# Shaping a minibinder for the GldM N-terminal domain protein

The target is the gliding motility-associated protein GldM N-terminal domain-containing protein from Prevotellaceae.

Target sequence: MKKLLSLVFFTMLLCTPTKAQDVLNYMMHNALETVNDTTKSLFERKVAIFKYDELTYIRGKILPAADMLSGNMNVDTLNAKIKQLNELSYAMHQYLQLYFKRLDECKKKNRDKVIFFFKRATIDSPLFNDEDKELVNAYYDRDDYPLQFCLDCDWEKALGVIRNIDWSKY

Starting binder: DDEERSFEDYAAYILDRSRKQFEEELDKLIAAYKEAKKNGSSKKATSYLAIFQFAASFLPPDQAEEFIRKLEA

Folding the sequences together gives this model.
Amino acid sequence: MKKLLSLVFFTMLLCTPTKAQDVLNYMMHNALETVNDTTKSLFERKVAIFKYDELTYIRGKILPAADMLSGNMNVDTLNAKIKQLNELSYAMHQYLQLYFKRLDECKKKNRDKVIFFFKRATIDSPLFNDEDKELVNAYYDRDDYPLQFCLDCDWEKALGVIRNIDWSKY
Amino acid sequence: DDEERSFEDYAAYILDRSRKQFEEELDKLIAAYKEAKKNGSSKKATSYLAIFQFAASFLPPDQAEEFIRKLEA
């Protein structure tokens, strides 16, 4: 029974609906590989550590052990939380792509304004209203890091804020 | 060199913190599963197993296997 259960578990792991799992796992795995890859630039590795830290942060907030151990956790609730995790992860990815695009395209004199717009949008779009400000703002004013964003960020909302800016002016 | 060493130290701190938090969550799930199984709470045991499988999928296979062995013990 126990060894059969272990075999069934590995089979189910390989055969479960993995699209949502694969996306989140893929993003975390790629970020972790980049962090540890000394052939990558320090810039790339610093971007990767932010991604990893953010992905583990939102996972811990959305799927904490206390909620998973509650009598109210079921498959439907689990699937809804996985969907939320993937949507936030994808929105963060889009936010970062847009950030580097705008930095590349902007007039040199406006670079600090572009940085400010993106930084500010993350702190003004809280998702969890986390009181641990040391944790969530660890990157916010860290000048040696390329991404100075708040970890407690509703990335879909922040993305909307950024998209409403008239970029032709910058 | 000093900037790279500083990054290496920070990255190690972040990775270690994340791993410890995550492992604690898996251990809590294993304990909850075993308690539900022992008490004959079949529905809870099934739910905890599904949640455990999802959580363990984030680990490399060799690390996941370690926690599966804990589940089976």

Every structure and outcome here is predicted, and none is measured.

## Helix 1 and its neighbours on helix 2

Q: Binder Phe7 lies against the target's Leu42, Arg45, Lys46, Ile49 and Tyr145. Does changing phenylalanine 7 to methionine improve binding?

A: No, a large predicted regression. Methionine misses target Tyr145, while binder Tyr10 and Ile14 lose target Arg142 and Ile49, respectively. Removing the ring without compensation may unseat this end of the helix. The starting design remains the current lead.

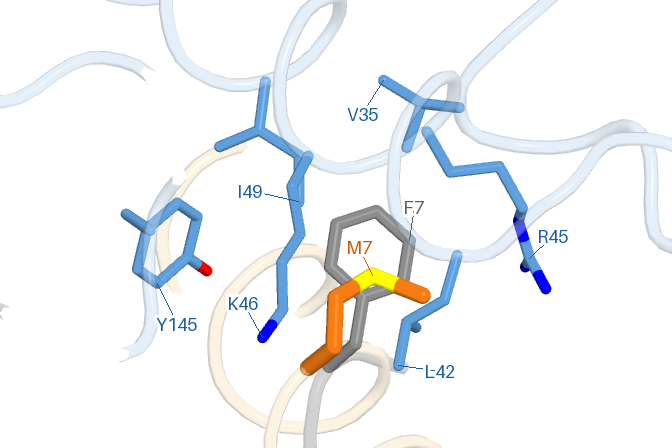
Phenylalanine 7 (gray) to methionine (orange), with target Val35, Leu42, Arg45, Lys46, Ile49 and Tyr145 in blue. Here and below, any dashes link polar atoms that lie close in one sampled model; the discussion ignores those that don't recur across predictions.

Q: Binder Glu25 touches target Ala65, while binder Ala32 grazes target Leu69 and binder Tyr48 hydrogen-bonds to its backbone. Do glutamate 25 to asparagine, alanine 32 to lysine and tyrosine 48 to asparagine together gain or lose affinity?

A: The variant loses predicted affinity. Asn25 keeps its contact and Lys32 bonds to the backbone of target Leu69, but Asn48 finds no steady partner. The missing tyrosine may be responsible, though the substitutions are not separated.

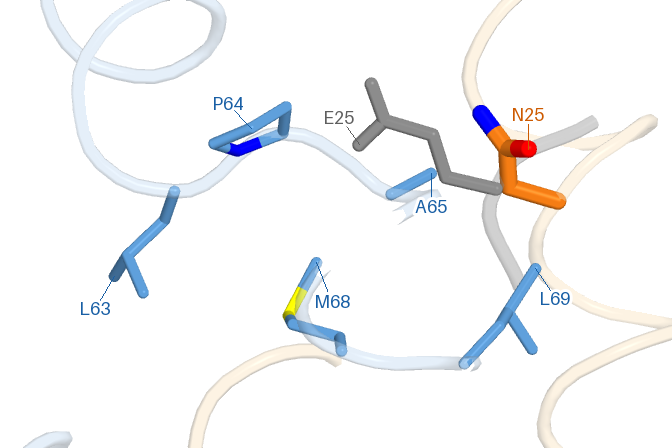
Glutamate 25 to asparagine, near target Ala65, Met68 and Leu69.

Q: Binder Arg17 forms a salt bridge with target Asp53. Would we regret ordering arginine 17 to leucine?

A: Probably; predicted binding is far worse. The binder cannot be placed reliably, so its new contacts are unknown. Leucine may suit these polar surroundings poorly, but that does not establish that the bridge itself is essential.

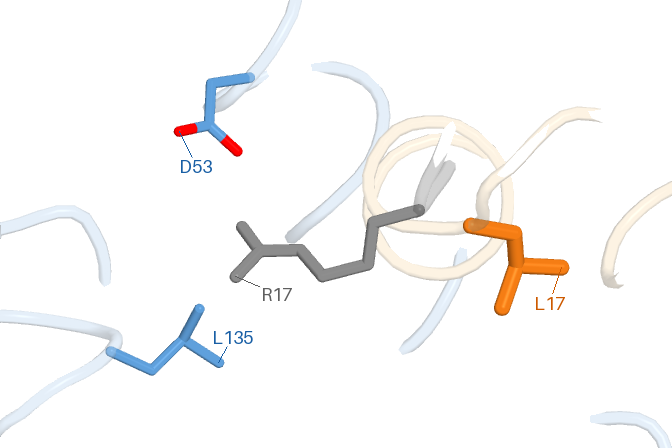
Arginine 17 to leucine, laid onto the earlier pose beside target Asp53 and Leu135.

Q: Binder Gln53 touches target Met12. What is your verdict on glutamine 53 to phenylalanine: help, hindrance or neither?

A: Neither, by prediction. The ring keeps target Met12 and adds Val8 and Phe9, so extra hydrophobic contact here apparently offers little.

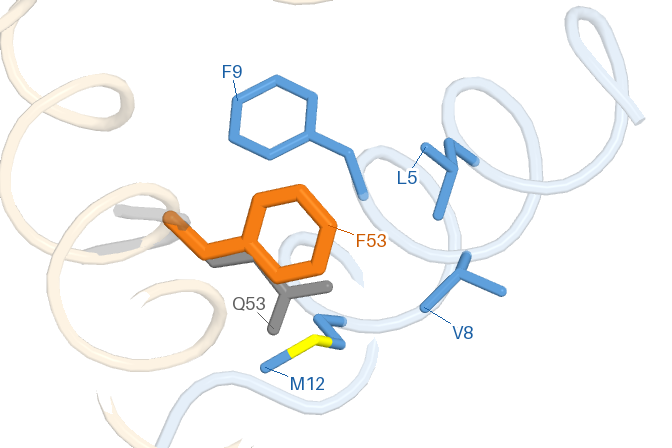
Glutamine 53 to phenylalanine, with target Leu5, Val8, Phe9 and Met12.

Q: Binder Phe22 rests against target Arg59. Is phenylalanine 22 to tyrosine an improvement?

A: No, modelled binding is neither better nor worse. Tyrosine keeps the contact and adds a hydrogen bond to that arginine, perhaps merely replacing bonds to water.

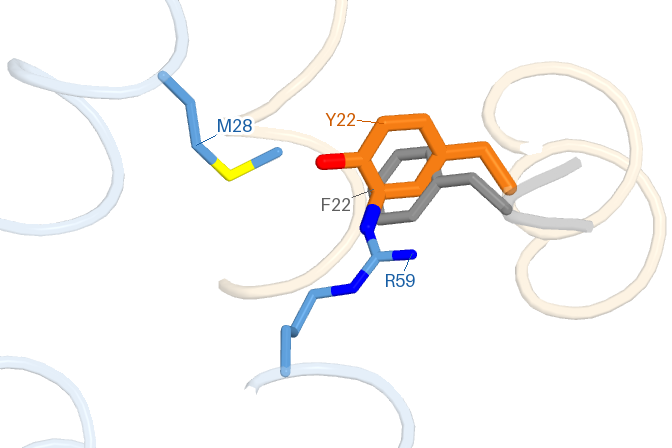
Phenylalanine 22 to tyrosine, with target Met28 and Arg59.

Q: Binder Lys20 has no lasting contact with the target. Does lysine 20 to arginine gain or lose affinity?

A: It gains predicted affinity and becomes the current lead. Arg20 also lacks a steady partner. Elsewhere, binder Tyr48 moves its hydrogen bond from the backbone of target Leu69 to that of Met68, and binder Leu49 meets target Phe9. These shifts do not clearly explain the gain.

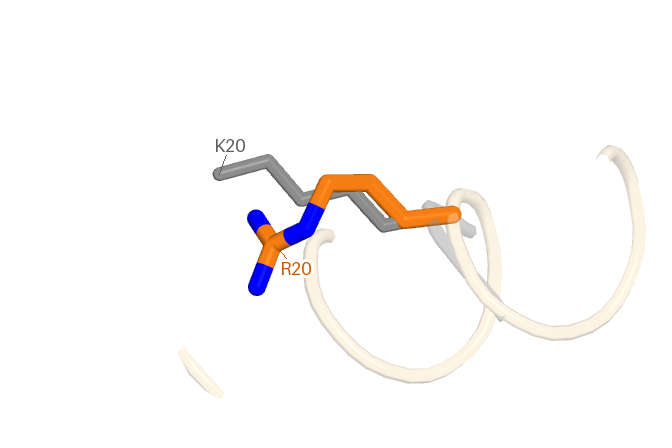
Lysine 20 to arginine, with no target residue near enough to draw.

## Small and branched side chains along the helices

Q: Binder Ala50 just brushes the target's Val75 and Leu78. Would we regret ordering alanine 50 to arginine?

A: Probably; computed binding falls below the current lead's. Arginine reaches target Val75, but binder Glu25 and Tyr48 lose hydrogen bonds to the target's backbone. A long, charged side chain likely fits this hydrophobic spot poorly.

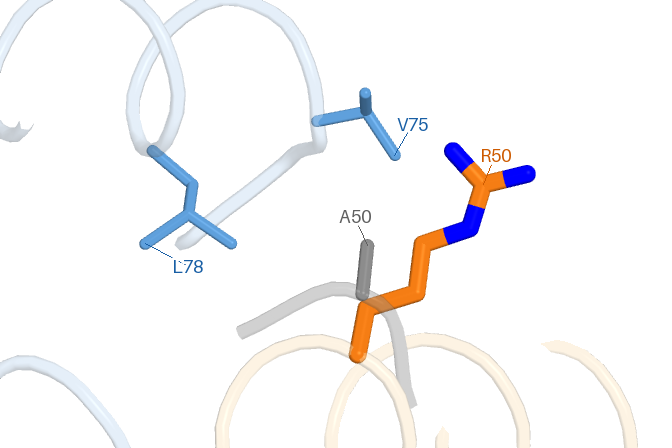
Alanine 50 to arginine, beside target Val75 and Leu78.

Q: Binder Ala11 sits against target Ile49. Is alanine 11 to leucine a help, a hindrance or neither?

A: A predicted hindrance. Leucine touches target Val35 instead, and the salt bridge from binder Glu4 to target Arg45 disappears. The added bulk may disturb how the helix lies.

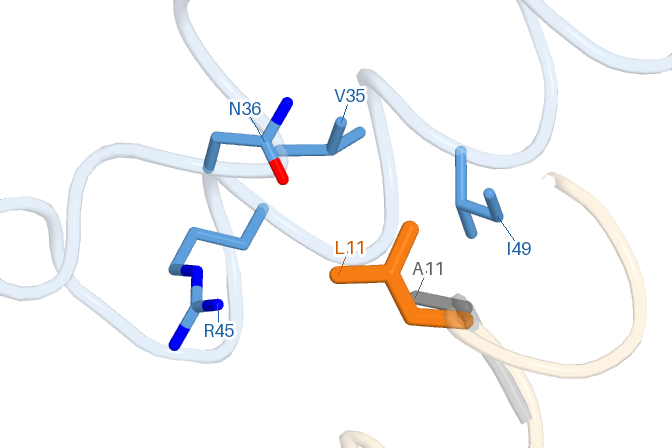
Alanine 11 to leucine, with target Val35, Asn36, Arg45 and Ile49.

Q: Binder Ile51 nestles among the target's Met68, Met73 and Leu78. Does isoleucine 51 to valine improve binding?

A: No, predicted binding is about the same. Valine only skims target Met73 and Leu78, suggesting that this position tolerates looser packing. The current lead keeps isoleucine.

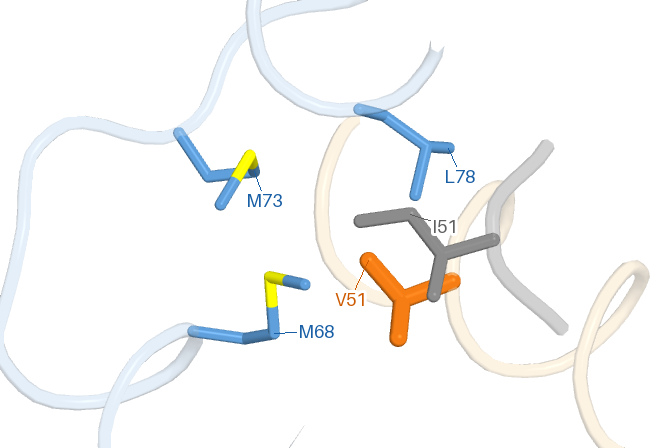
Isoleucine 51 to valine, with target Met68, Met73 and Leu78.

## The binding face of helix 1 and its flanks

Q: Binder Phe7 touches target Leu42, Arg45, Lys46 and Ile49; binder Glu8 pairs with target Arg45; and binder Ile68 meets target Phe9 and Phe10. Do phenylalanine 7 to asparagine, glutamate 8 to leucine and isoleucine 68 to valine together gain or lose affinity?

A: Neither gain nor loss is predicted. Asn7 retains only target Lys46, and Val68 only target Phe10. Leu8 now covers target Leu42 and Arg45, possibly compensating for the missing ring, although no variant isolates that effect.

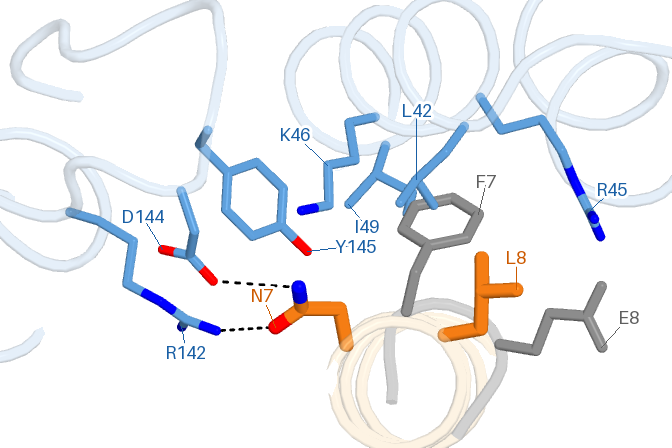
Phenylalanine 7 to asparagine and glutamate 8 to leucine, near target Leu42, Arg45, Lys46 and Ile49.

Q: Binder Ser18 touches the target's Tyr52 and Thr56, hydrogen-bonding to the latter. Would we regret ordering serine 18 to phenylalanine?

A: No, predicted binding improves greatly, and this becomes the current lead. The ring spreads over target Tyr52, Asp53 and Thr56, probably filling space that serine leaves open. Binder Glu25 gains a salt bridge to target Arg59, while binder Arg17 loses its bridge to target Asp53, so that pairing appears dispensable here.

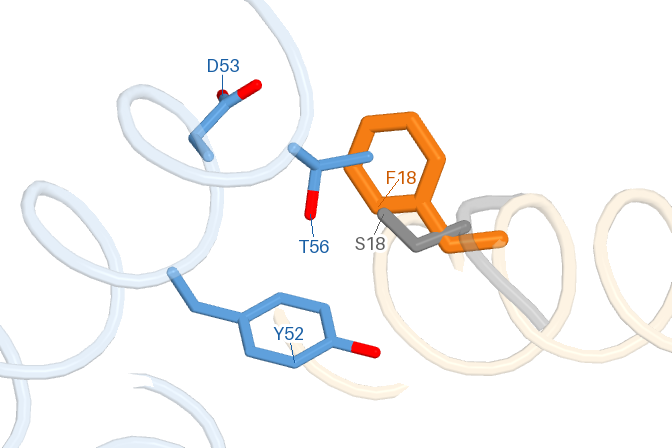
Serine 18 to phenylalanine, with target Tyr52, Asp53 and Thr56.

Q: Binder Tyr10 contacts the target's Ile49, Tyr139 and Tyr145, with a hydrogen bond to Tyr139. Your verdict on tyrosine 10 to histidine: help, hindrance or neither?

A: Neither, really, in the prediction. Histidine preserves the hydrogen bond and still meets target Ile49 and Tyr145, so a smaller polar ring seems able to do similar work.

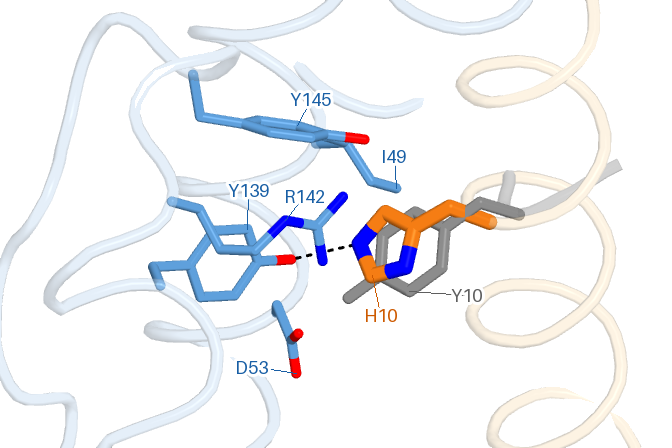
Tyrosine 10 to histidine, near target Ile49, Tyr139, Arg142 and Tyr145.

Q: Binder Leu15 touches target Leu32, Val35 and Tyr52; binder Ser47 hydrogen-bonds to the backbone of target Met73; and binder Phe58 lies against target Leu24, Asn25, Met28 and Arg59. Is combining leucine 15 to isoleucine, serine 47 to valine and phenylalanine 58 to leucine an improvement?

A: Yes, a predicted improvement, and all three enter the current lead. Ile15 keeps target Leu32 and Tyr52, Val47 trades the hydrogen bond for packing against target Met73 and Asn74, and Leu58 keeps the ring's partners. Binder Arg17 also regains its salt bridge. A better hydrophobic fit is plausible, but no single substitution can take the credit.

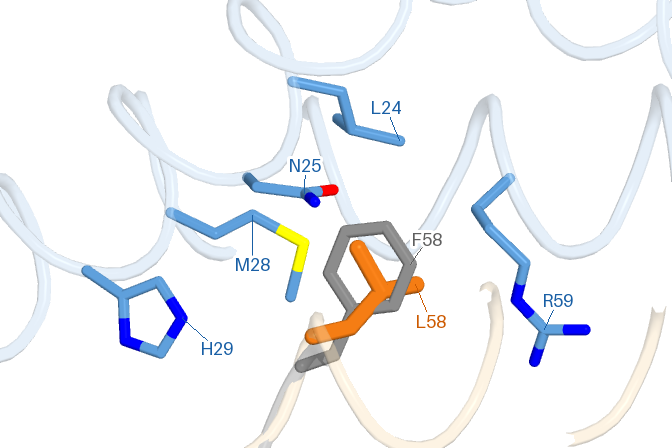
Phenylalanine 58 to leucine, with target Leu24, Asn25, Met28, His29 and Arg59.

## Contacts near the binder's termini

Q: Binder Glu3 touches target Leu42 and forms a salt bridge with target Lys46. Does glutamate 3 to aspartate gain or lose affinity?

A: Neither, as computed. Aspartate keeps both interactions, which seems sufficient even with the like charge of target Asp144 nearby.

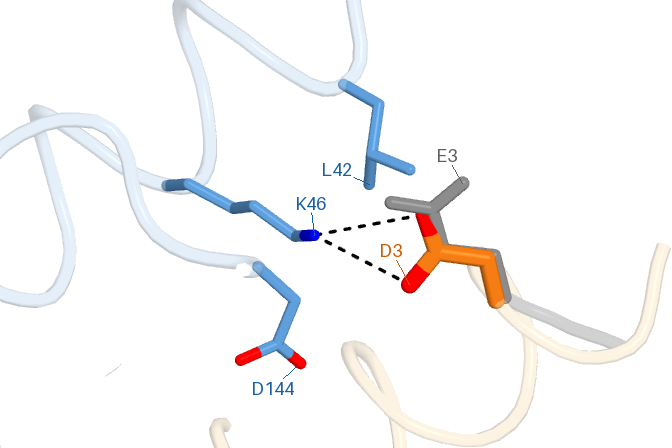
Glutamate 3 to aspartate, with target Leu42, Lys46 and Asp144.

Q: Binder Glu72, on helix 3, has no steady target partner. Would we regret ordering glutamate 72 to valine?

A: Not really; expected binding is about unchanged. Valine finds no lasting contact either, suggesting a peripheral position.

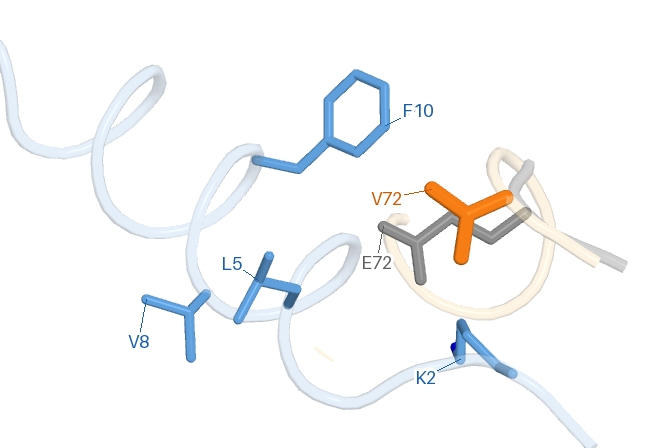
Glutamate 72 to valine, with target Lys2, Leu5, Val8 and Phe10.

Q: The current lead therefore keeps its unengaged Glu72. Is glutamate 72 to tyrosine a help, a hindrance or neither?

A: Neither, by prediction. Tyrosine reaches target Phe9, and binder Ile68 picks up target Phe10. Again, extra contact with the target's N-terminal stretch seems to count for little.

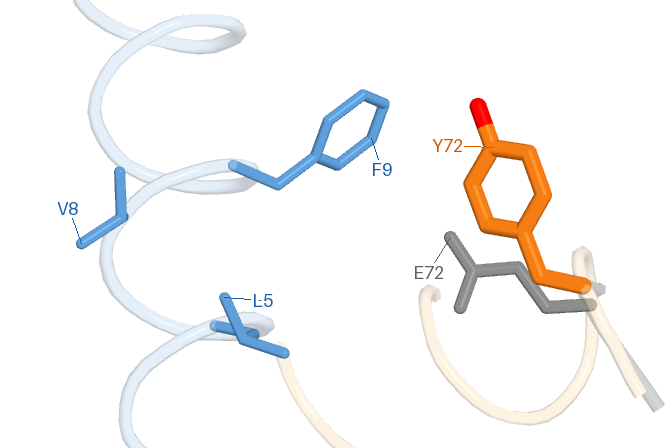
Glutamate 72 to tyrosine, with target Leu5, Val8 and Phe9.

Q: Binder Phe7 covers target Leu42, Arg45, Lys46 and Ile49; binder Tyr10 meets target Tyr139, Arg142 and Tyr145; and binder Ala11 touches target Ile49. Do phenylalanine 7 to lysine, tyrosine 10 to valine and alanine 11 to valine together improve binding?

A: No, a large predicted regression, and the binder shifts position. Lys7 only grazes target Tyr145, Val10 has no stable partner, and Val11 scarcely reaches target Ile49. Binder Glu4 and Glu8 lose their bridges to target Arg45. Removing both rings while adding positive charge near a basic patch probably loosens this end, though the individual effects are unresolved.

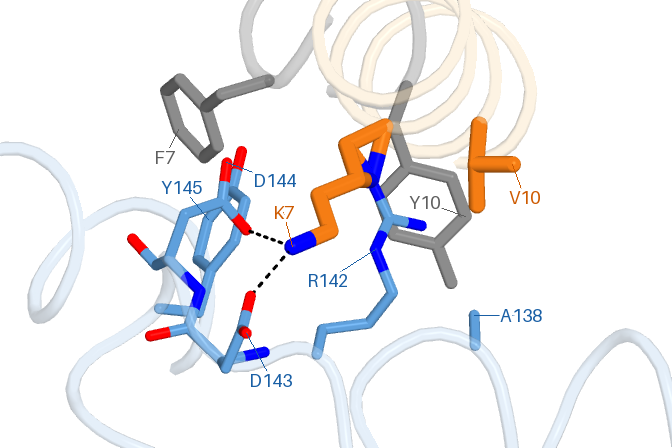
Phenylalanine 7 to lysine and tyrosine 10 to valine, with the old binder laid onto the new pose near target Ala138, Arg142, Asp143, Asp144 and Tyr145.

## The whole interface

The best design carries lysine 20 to arginine, serine 18 to phenylalanine, leucine 15 to isoleucine, serine 47 to valine and phenylalanine 58 to leucine. It is predicted to bind far better than the start, with a confidently modelled interface.

Final binder: DDEERSFEDYAAYIIDRFRRQFEEELDKLIAAYKEAKKNGSSKKATVYLAIFQFAASLLPPDQAEEFIRKLEA

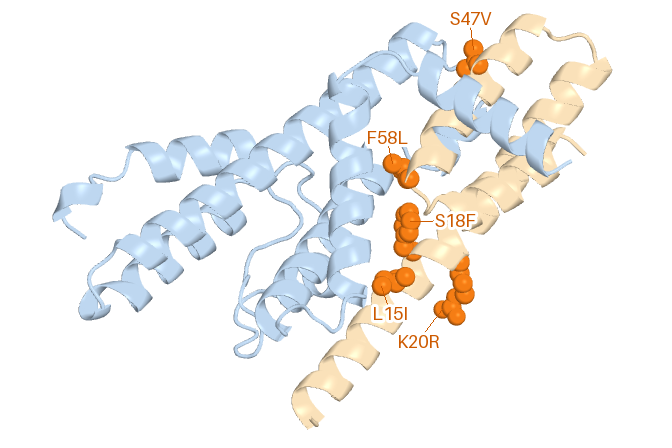
The final complex, with the target pale blue, the binder pale orange and side chains that differ from the start as orange spheres.

On the binder's helix 1, the predictions favor phenylalanine at 18 against target Tyr52 and Thr56, a small residue at 11, and a hydrogen-bonding ring at 10. They favor phenylalanine at 7, flanked by acidic residues facing target Arg45 and Lys46, although leucine at 8 may offset the ring's loss. Arginine is preferred at 17 and 20, for reasons the contacts leave unsettled.

On helix 2, they favor keeping Tyr48 by target Leu69 and hydrophobic side chains at 47, 51 and 58, with the evidence for 47, 48 and 58 coming only from combined substitutions. Binder Phe54 sits in a hydrophobic patch but is untested.

The predictions argue against methionine alone at binder position 7, leucine at 11 or 17, arginine at 50, and stripping the rings from 7 and 10 together. They give no reward for adding rings at 53 or 72 to reach the target's N-terminal stretch.